# Substitutions in a minibinder directed at a YdhG-like domain-containing protein

The target was a YdhG-like domain-containing protein, possibly represented here by a single domain, and the binder was a helical minibinder of 91 residues.

Target sequence: MVGKLDSLTFAKKINMRKENFFQPTTSMPTTVDEYLATLPGDVRDALEKLRRTIKSIVPGAEERIAYRIPIFRLERDLVGFSAQRNPQKRLCSFYTMSPPLVKAMKKDLQNYRVSGATIHFIPEKPLPAALVKKIVRARVKELSVKARKYKS

Starting binder sequence: MSDIELLKKVLTEEEFEEFEKLMSGNIKDKAKAIRLLIKVIKEKNLGLEIVVEFFDYIRDLVLESASKDFDEVKDEVKELEEYVFAKKNNQ

Backbone model:
């Protein structure tokens, strides 16, 4: 199958994959595991920790790739996260999808850069697990109140 | 390359000025900015790498605005996302 010429071509392709752990921006991972595998080690570890903390609060949430990034969903999109496209910044984002929630938590978030509903951090200063849990619990409450309003 | 430098390479001066004006406005103005960008992307048949960069940029801006504002531009975001997938499949 591979042939010996194909062996050289194959080894070259494998070498490119190994050298390219940080996949190009056009890659389209289909699972959160694949997405995280494209990231530099420190960024990957920080986002994996964030992922685990989210799962601890919402173990029943669907974890999927949407909008090219990891998204947790109950009945609606709940929260998400990503590594920023510019690798030089080594910047991670936690998407709360709720500007009112972020505004209400201004004191808790004073040491982090915030853009609307999005909280930014670097691997060296991850979001504390307690803060992430507080945010996720508040988001679950927001969505359950909205669902109840429209169903009744 | 920064998102601004990329926009300037792709948009005419008039298109860039209109895009900047719309993006600084309210959510309805931002929807118009996304539609302008989609139009240019399709007309110029831009490469996948550029289209993905623009999608990721728009996605980040929309997610900053909350789910309410997301609903107001979801059709535009979905159209651009579908274009990204279609372009990838034709690569």
């Amino acid at each position: 199958m591979v042939g010996k010429l194909d062996s050289l071509t194959f080894a070259k392709k494998i070498n490119m994959r190994k050298e390219n752990f940080f996949q190009p921006t056009t890659s389209m991972p289909t699972t959160v595991d694949e997405y995280l595998a494209t990231l530099p080690g420190d960024v990957r570890d920080a986002l994996e920790k964030l992922r685990r903390t989210i799962k601890s609060i919402v173990p029943g949430a669907e974890e999927r790739i949407a909008y090219r990034i990891p998204i947790f969903r109950l009945e609606r999109d709940l929260v998400g996260f990503s590594a920023q496209r510019n690798p030089q910044k080594r910047l991670c984002s936690f998407y709360t999808m709720s500007p009112p929630l972020v505004k209400a938590m201004k004191k808790d978030l004073q040491n982090y850069r915030v853009s609307g509903a999005t909280i930014h951090f670097i691997p060296e200063k991850p979001l504390p697990a307690a803060l992430v849990k507080k945010i996720v619990r508040a988001r679950v409450k927001e969505l359950s109140v909205k669902a109840r309003k429209y169903k009744s | 390359m920064s998102d601004i430098e990329l926009l300037k390479k792709v948009l005419t001066e008039e298109e860039f000025e209109e895009f900047e004006k719309l993006m600084s406005g309210n959510i309805k103005d931002k929807a118009k900015a996304i539609r302008l960008l989609i139009k240019v992307i399709k007309e110029k048949n831009l490469g996948l790498e550029i289209v993905v960069e623009f999608f990721d940029y728009i996605r980040d801006l929309v997610l900053e605005s909350a789910s309410k504002d997301f609903d107001e531009v979801k059709d535009e975001v979905k159209e651009l996302e579908e274009y990204v997938f279609a372009k990838k499949n034709n690569q």

The target site comprised loop residues Thr26 to Met28, Tyr67, Arg68, Arg85, Met97 and Ser115 to Ala117, together with neighbors such as the strand residues Ile69 and Tyr95 and the helical Pro99. The binder met it mainly with its fourth and fifth helices.

All structures and outcomes described here came from computation rather than experiment. A script chose the substitutions, and each variant was built from the running best and compared with it.

## F55W and R59Y

The F55W/R59Y variant was predicted to bind far worse and was dropped. In the binder's fourth helix, Phe55 had rested against target Tyr67 and Arg68, while Arg59 lay along Tyr67 and Ile69 and hydrogen-bonded to the Tyr67 backbone. Trp55 exchanged Tyr67 for target Met28, and Tyr59 touched Tyr67 and Arg68 without the hydrogen bond. The binder moved, also losing its hydrogen bonds from Asp60 to target Tyr95 and from Glu81 to the Tyr67 backbone. The new rings apparently could not compensate for these polar contacts.

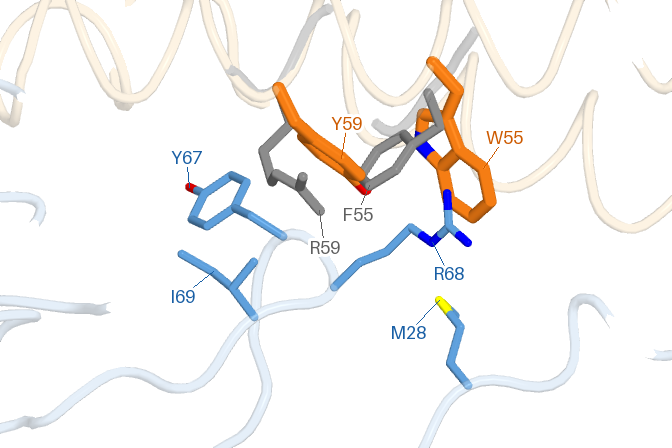
F55W and R59Y are shown near target Met28, Tyr67, Arg68 and Ile69, with old side chains in gray, new ones in orange and target residues in blue. Here and below, any dashes link polar atoms that lie close in one sampled model; the discussion ignores those that don't recur across predictions.

## F55W and E64L

The predicted binding outlook for F55W/E64L was strongly negative. Binder Glu64, late in the fourth helix, had touched target Ser115 and formed a backbone-to-backbone hydrogen bond with Ala117. The variant could not be placed reliably on the target, so neither the bulkier ring at 55 nor the loss of polarity at 64 could be singled out.

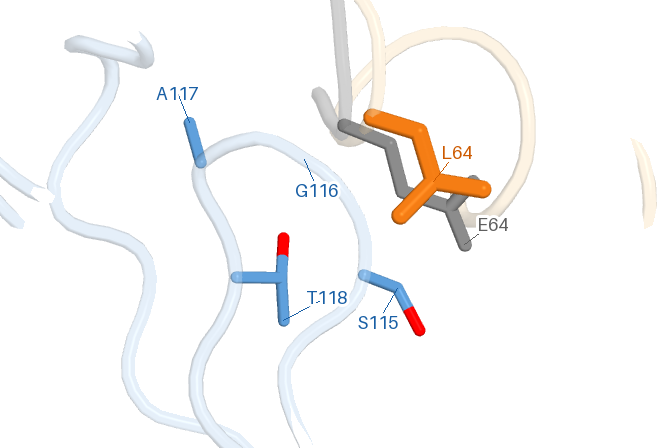
E64L is shown by target Ser115 to Thr118, with the variant overlaid on the earlier pose.

## L48K and L63F

Predicted binding after L48K and L63F was reduced. In the fourth helix, binder Leu48 had contacted target Thr26, whereas Lys48 only grazed Phe22. Phe63 extended the Tyr95 contact of Leu63 to target Tyr67, Ile69 and Met97. However, the binder shifted, separating its Glu49 from target Thr26 and its Lys88 from Met28. Losses along that loop may have outweighed the broader hydrophobic contact.

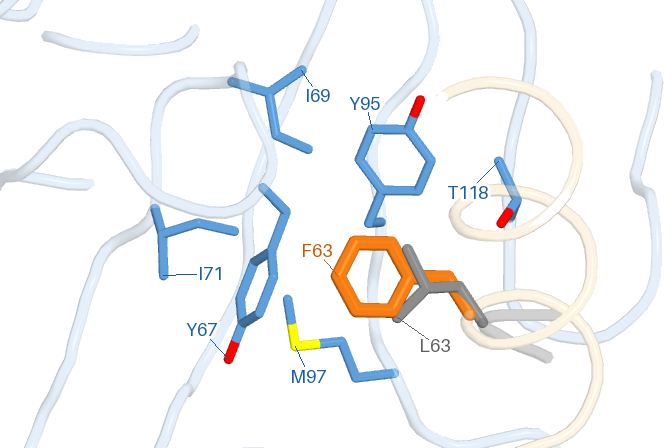
L63F is shown among target residues including Tyr67, Ile69, Tyr95 and Met97.

## R35K

The R35K variant was predicted to bind better and became the running best. Position 35, in the binder's third helix, made no consistent target contact with either positively charged side chain. Binder Leu63 gained a contact with target Met97, but the contacts did not explain how this remote substitution helped.

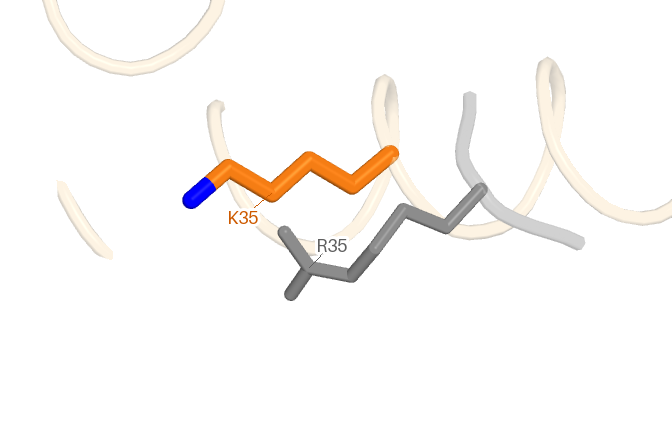
R35K is shown with no target residue near enough to be drawn.

## F55I and R59F

For F55I/R59F, the computed outlook was strongly negative. Binder Ile55 lost the phenylalanine's contact with target Tyr67 and scarcely reached Arg68. Phe59 lay against both but had no side-chain donor for the Tyr67 backbone. As the binder moved, its Glu81 also lost hold of that backbone. Binder Leu63 picked up target Tyr67 and Ile69, yet nonpolar contact again seemed a poor replacement for hydrogen bonds.

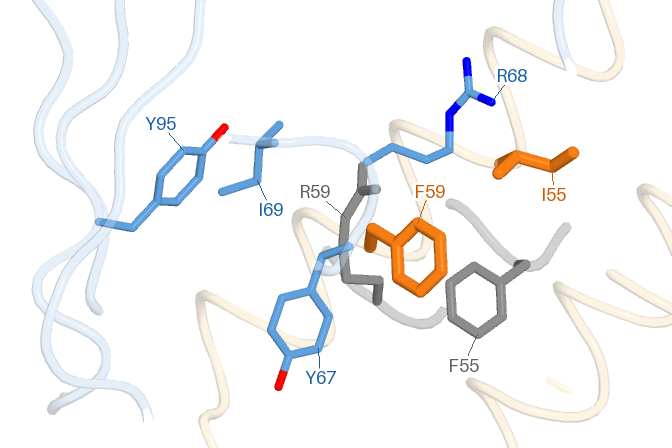
F55I and R59F are shown near target Tyr67, Arg68, Ile69 and Tyr95.

## E64F and E81W

Modelled binding after E64F and E81W was greatly reduced. In a displaced binder, Phe64 met target Tyr95, Thr118 and His120, giving up Ser115 and the backbone bond with Ala117. In the fifth helix, Trp81 touched target Met28 and Arg68 but lacked the glutamate's bond to the Tyr67 backbone. Both rings found partners, though probably at the expense of hydrogen bonds that had aligned the binder.

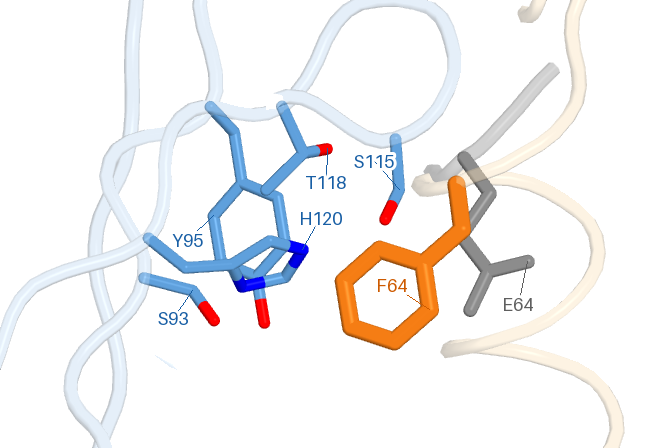
E64F is shown near target Tyr95, Ser115, Thr118 and His120, with the old binder overlaid on the new pose.

## V52G and F55I

The V52G/F55I variant was discarded because its predicted binding was much weaker. Binder Val52, in the fourth helix, had lightly touched target Thr25, Thr26, Met28 and Arg68. No dependable binding arrangement emerged for the variant. Glycine tends to destabilize helices, and isoleucine removed the ring beside target Tyr67 and Arg68, so either could have contributed.

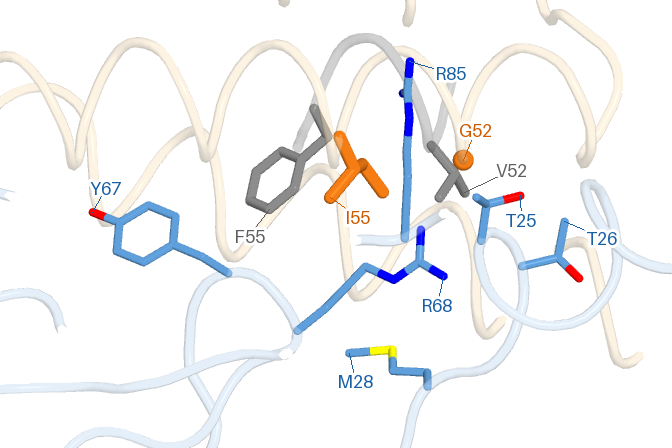
V52G and F55I are shown near target Thr26, Met28, Tyr67 and Arg68.

## R59F and L63F

The outlook for R59F/L63F was predicted to be very unfavorable. Binder Arg59 had bonded to the target Tyr67 backbone, and Leu63, one turn along, had contacted Tyr95 and Met97. With phenylalanine at both positions, the binder's location became uncertain. The missing hydrogen-bond donor was a plausible cause, although it was not isolated here.

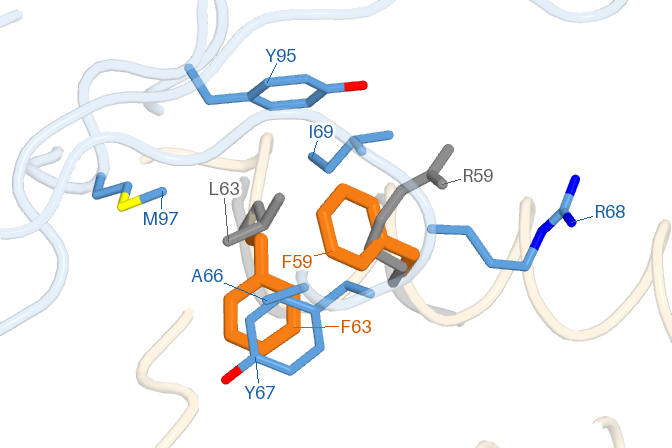
R59F and L63F are shown near target Tyr67, Ile69, Tyr95 and Met97, with the variant overlaid on the earlier pose.

## E49L and E64Q

Predicted binding after E49L and E64Q was essentially unchanged, and the running best was retained. In the fourth helix, binder Leu49 settled against target Thr26, which Glu49 had only brushed. Despite some movement of the binder, Gln64 preserved the Ser115 contact and the backbone bond with Ala117. This suggested that a negative charge at 64 was dispensable, at least in this pairing.

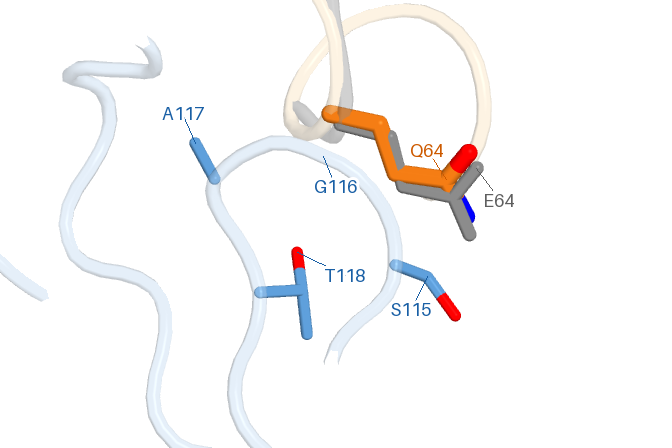
E64Q is shown beside target Ser115, Gly116, Ala117 and Thr118.

## F55V and K88D

The F55V/K88D variant was expected to bind far worse and was dropped. Binder Lys88, in the fifth helix, had lain against target Met28 and hydrogen-bonded to the Thr26 backbone. Aspartate is shorter and cannot normally donate such a bond, while valine lacks the reach of Phe55. Neither new residue kept a stable target contact, and the binder adopted a different orientation.

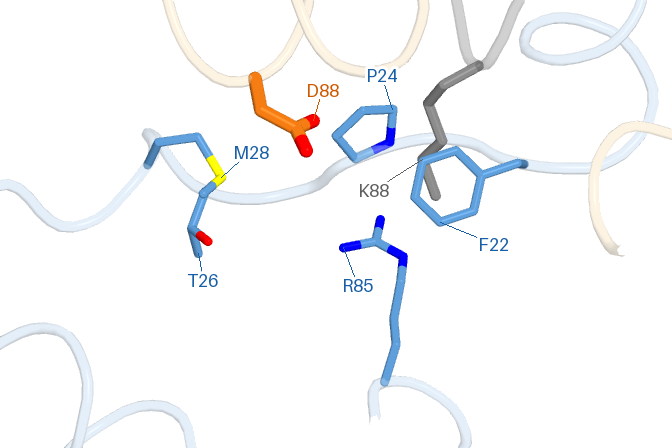
K88D is shown near target Thr26, Met28 and Arg85, with the old binder overlaid on the new pose.

## R59Q

The computed binding outlook for R59Q was strongly negative, and no reliable complex was obtained. Binder Arg59 sat near the like charge of target Arg68, but neutralizing it brought no benefit. Glutamine can also donate hydrogen bonds, so arginine's length and guanidinium group probably mattered for spanning target Ile69 and Tyr67 and reaching the backbone.

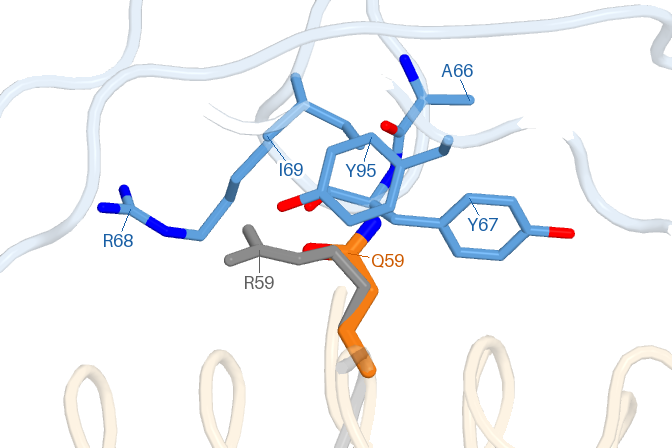
R59Q is shown near target Tyr67, Arg68 and Ile69, with the variant overlaid on the earlier pose.

## V52I and F70M

Predicted binding after V52I and F70M was improved, and both were carried forward. With the binder somewhat repositioned, Ile52 made firm contact with target Thr26, where valine had been marginal. Position 70, in the binder's fifth helix, had no persistent contact just before or after the change. Isoleucine's extra carbon may have filled a gap, but the gain could not be assigned to either substitution.

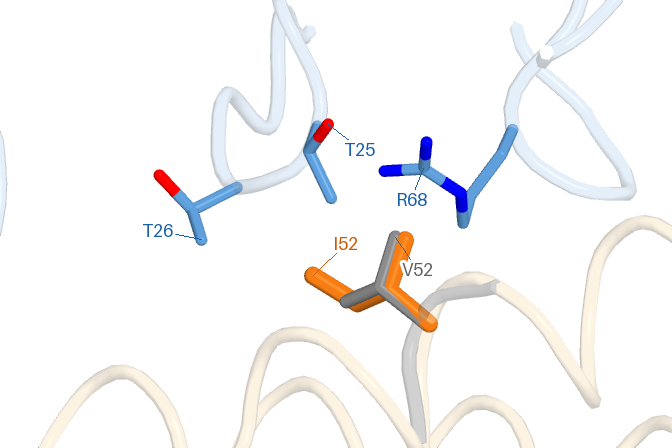
V52I is shown near target Thr25, Thr26 and Arg68, with the old binder overlaid on the new pose.

## L63Y

The L63Y variant showed no clear predicted gain or loss and was not kept. Binder Tyr63 added target Ile69, Ile71 and Met97 to the leucine's Tyr95 contact. Elsewhere, a salt bridge to target Arg85 passed from binder Asp3 to Asp56, binder Asp60 settled against Tyr95, and binder Ala66 left Pro99. This patch seemed to accommodate a ring without rewarding it.

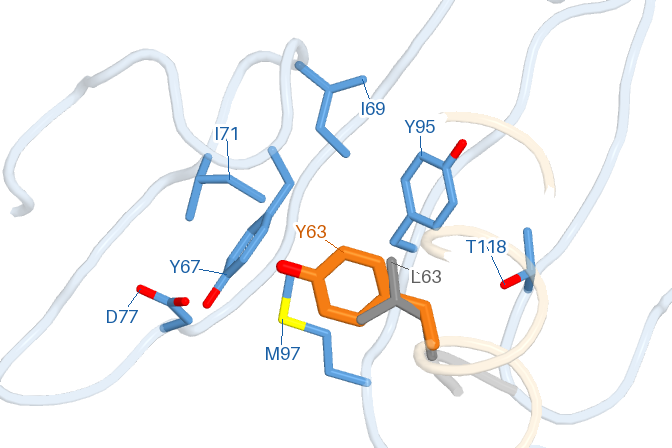
L63Y is shown among target residues including Ile69, Ile71, Tyr95 and Met97.

## Y57F and A66I

For Y57F/A66I, the predicted outlook was negative. In the fourth helix, binder Tyr57 had skimmed target Arg85, and Phe57, lacking the hydroxyl, made no lasting contact. In the following loop, binder Ala66 had touched target Met97 and Pro99, but Ile66 retained only Met97. A branched side chain may have fitted this turn poorly, although the two effects were not separated.

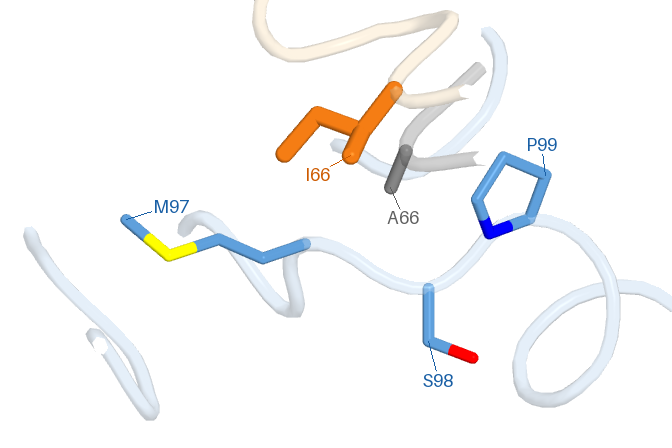
A66I is shown beside target Met97, Ser98 and Pro99.

## E53D and S65R

Modelled binding after E53D and S65R was improved, making this variant the running best. Both positions lay in the fourth helix. Binder Asp53 formed a salt bridge with target Arg85, which Glu53 had only grazed, while Arg65, like the serine, stayed at the fringe of target Pro99. Binder Asp3 lost its bridge to Arg85, and binder Ala66 its contact with Pro99. The shorter acid may have positioned its charge better, but it was not tested alone.

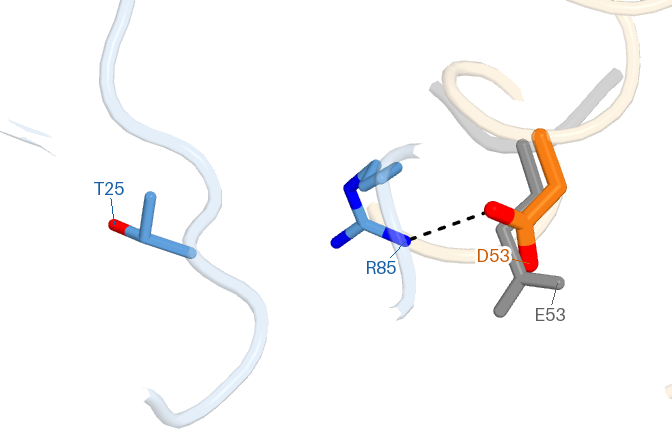
E53D is shown near target Thr25 and Arg85.

## R59I and A66F

The R59I/A66F variant was predicted to bind far worse and was rejected. Binder Ile59 could not reproduce the arginine's bond to the target Tyr67 backbone, and Phe66 introduced a large ring where alanine had touched target Met97. The variant had no well-defined placement, consistent with the other replacements of Arg59, though Phe66 may have contributed.

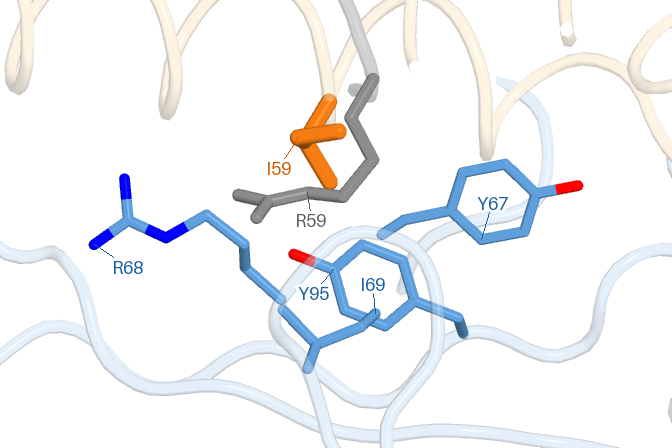
R59I is shown near target Tyr67, Arg68, Ile69 and Tyr95.

## Final design

The best design overall carried R35K, V52I, E53D, S65R and F70M. It was predicted to bind far better than the starting design, with a confidently modelled interface.

Final binder sequence: MSDIELLKKVLTEEEFEEFEKLMSGNIKDKAKAIKLLIKVIKEKNLGLEIVIDFFDYIRDLVLERASKDMDEVKDEVKELEEYVFAKKNNQ

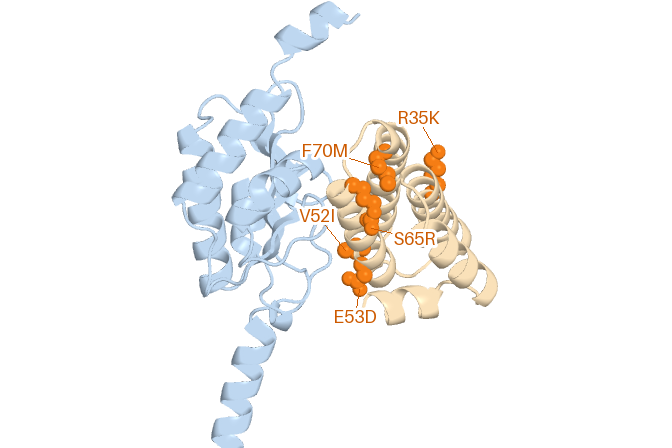
The final complex is shown with the target in pale blue, the binder in pale orange and side chains differing from the start as orange spheres.

## What the predictions favor at this site

The predictions favor a binder that hydrogen-bonds to the backbone of the target's Tyr67–Arg68 loop, here through Arg59 and Glu81, with Phe55 resting against those residues. Every variant that replaced Arg59 or Phe55 fared far worse, although only Arg59 was changed alone. Acidic residues at binder positions 53 and 56 suit target Arg85 and Arg68, respectively, and at 60 suit the Tyr95 hydroxyl.

At target Thr26 and Met28, the favored arrangement has hydrophobic binder residues at 48, 52, 84 and 85, with Lys88 donating hydrogen bonds to Thr26. Leucine suffices at binder position 63 against target Tyr95 and Met97. Glutamate or glutamine at 64 preserves the backbone bond with target Ala117, and alanine remains the best-supported choice at 66.

The predictions argue against exchanging hydrogen-bonding residues for large hydrophobic ones, even where these find new contacts. On the evidence of paired substitutions only, they also disfavor lysine at binder position 48, glycine at 52, bulk at 66 and aspartate at 88.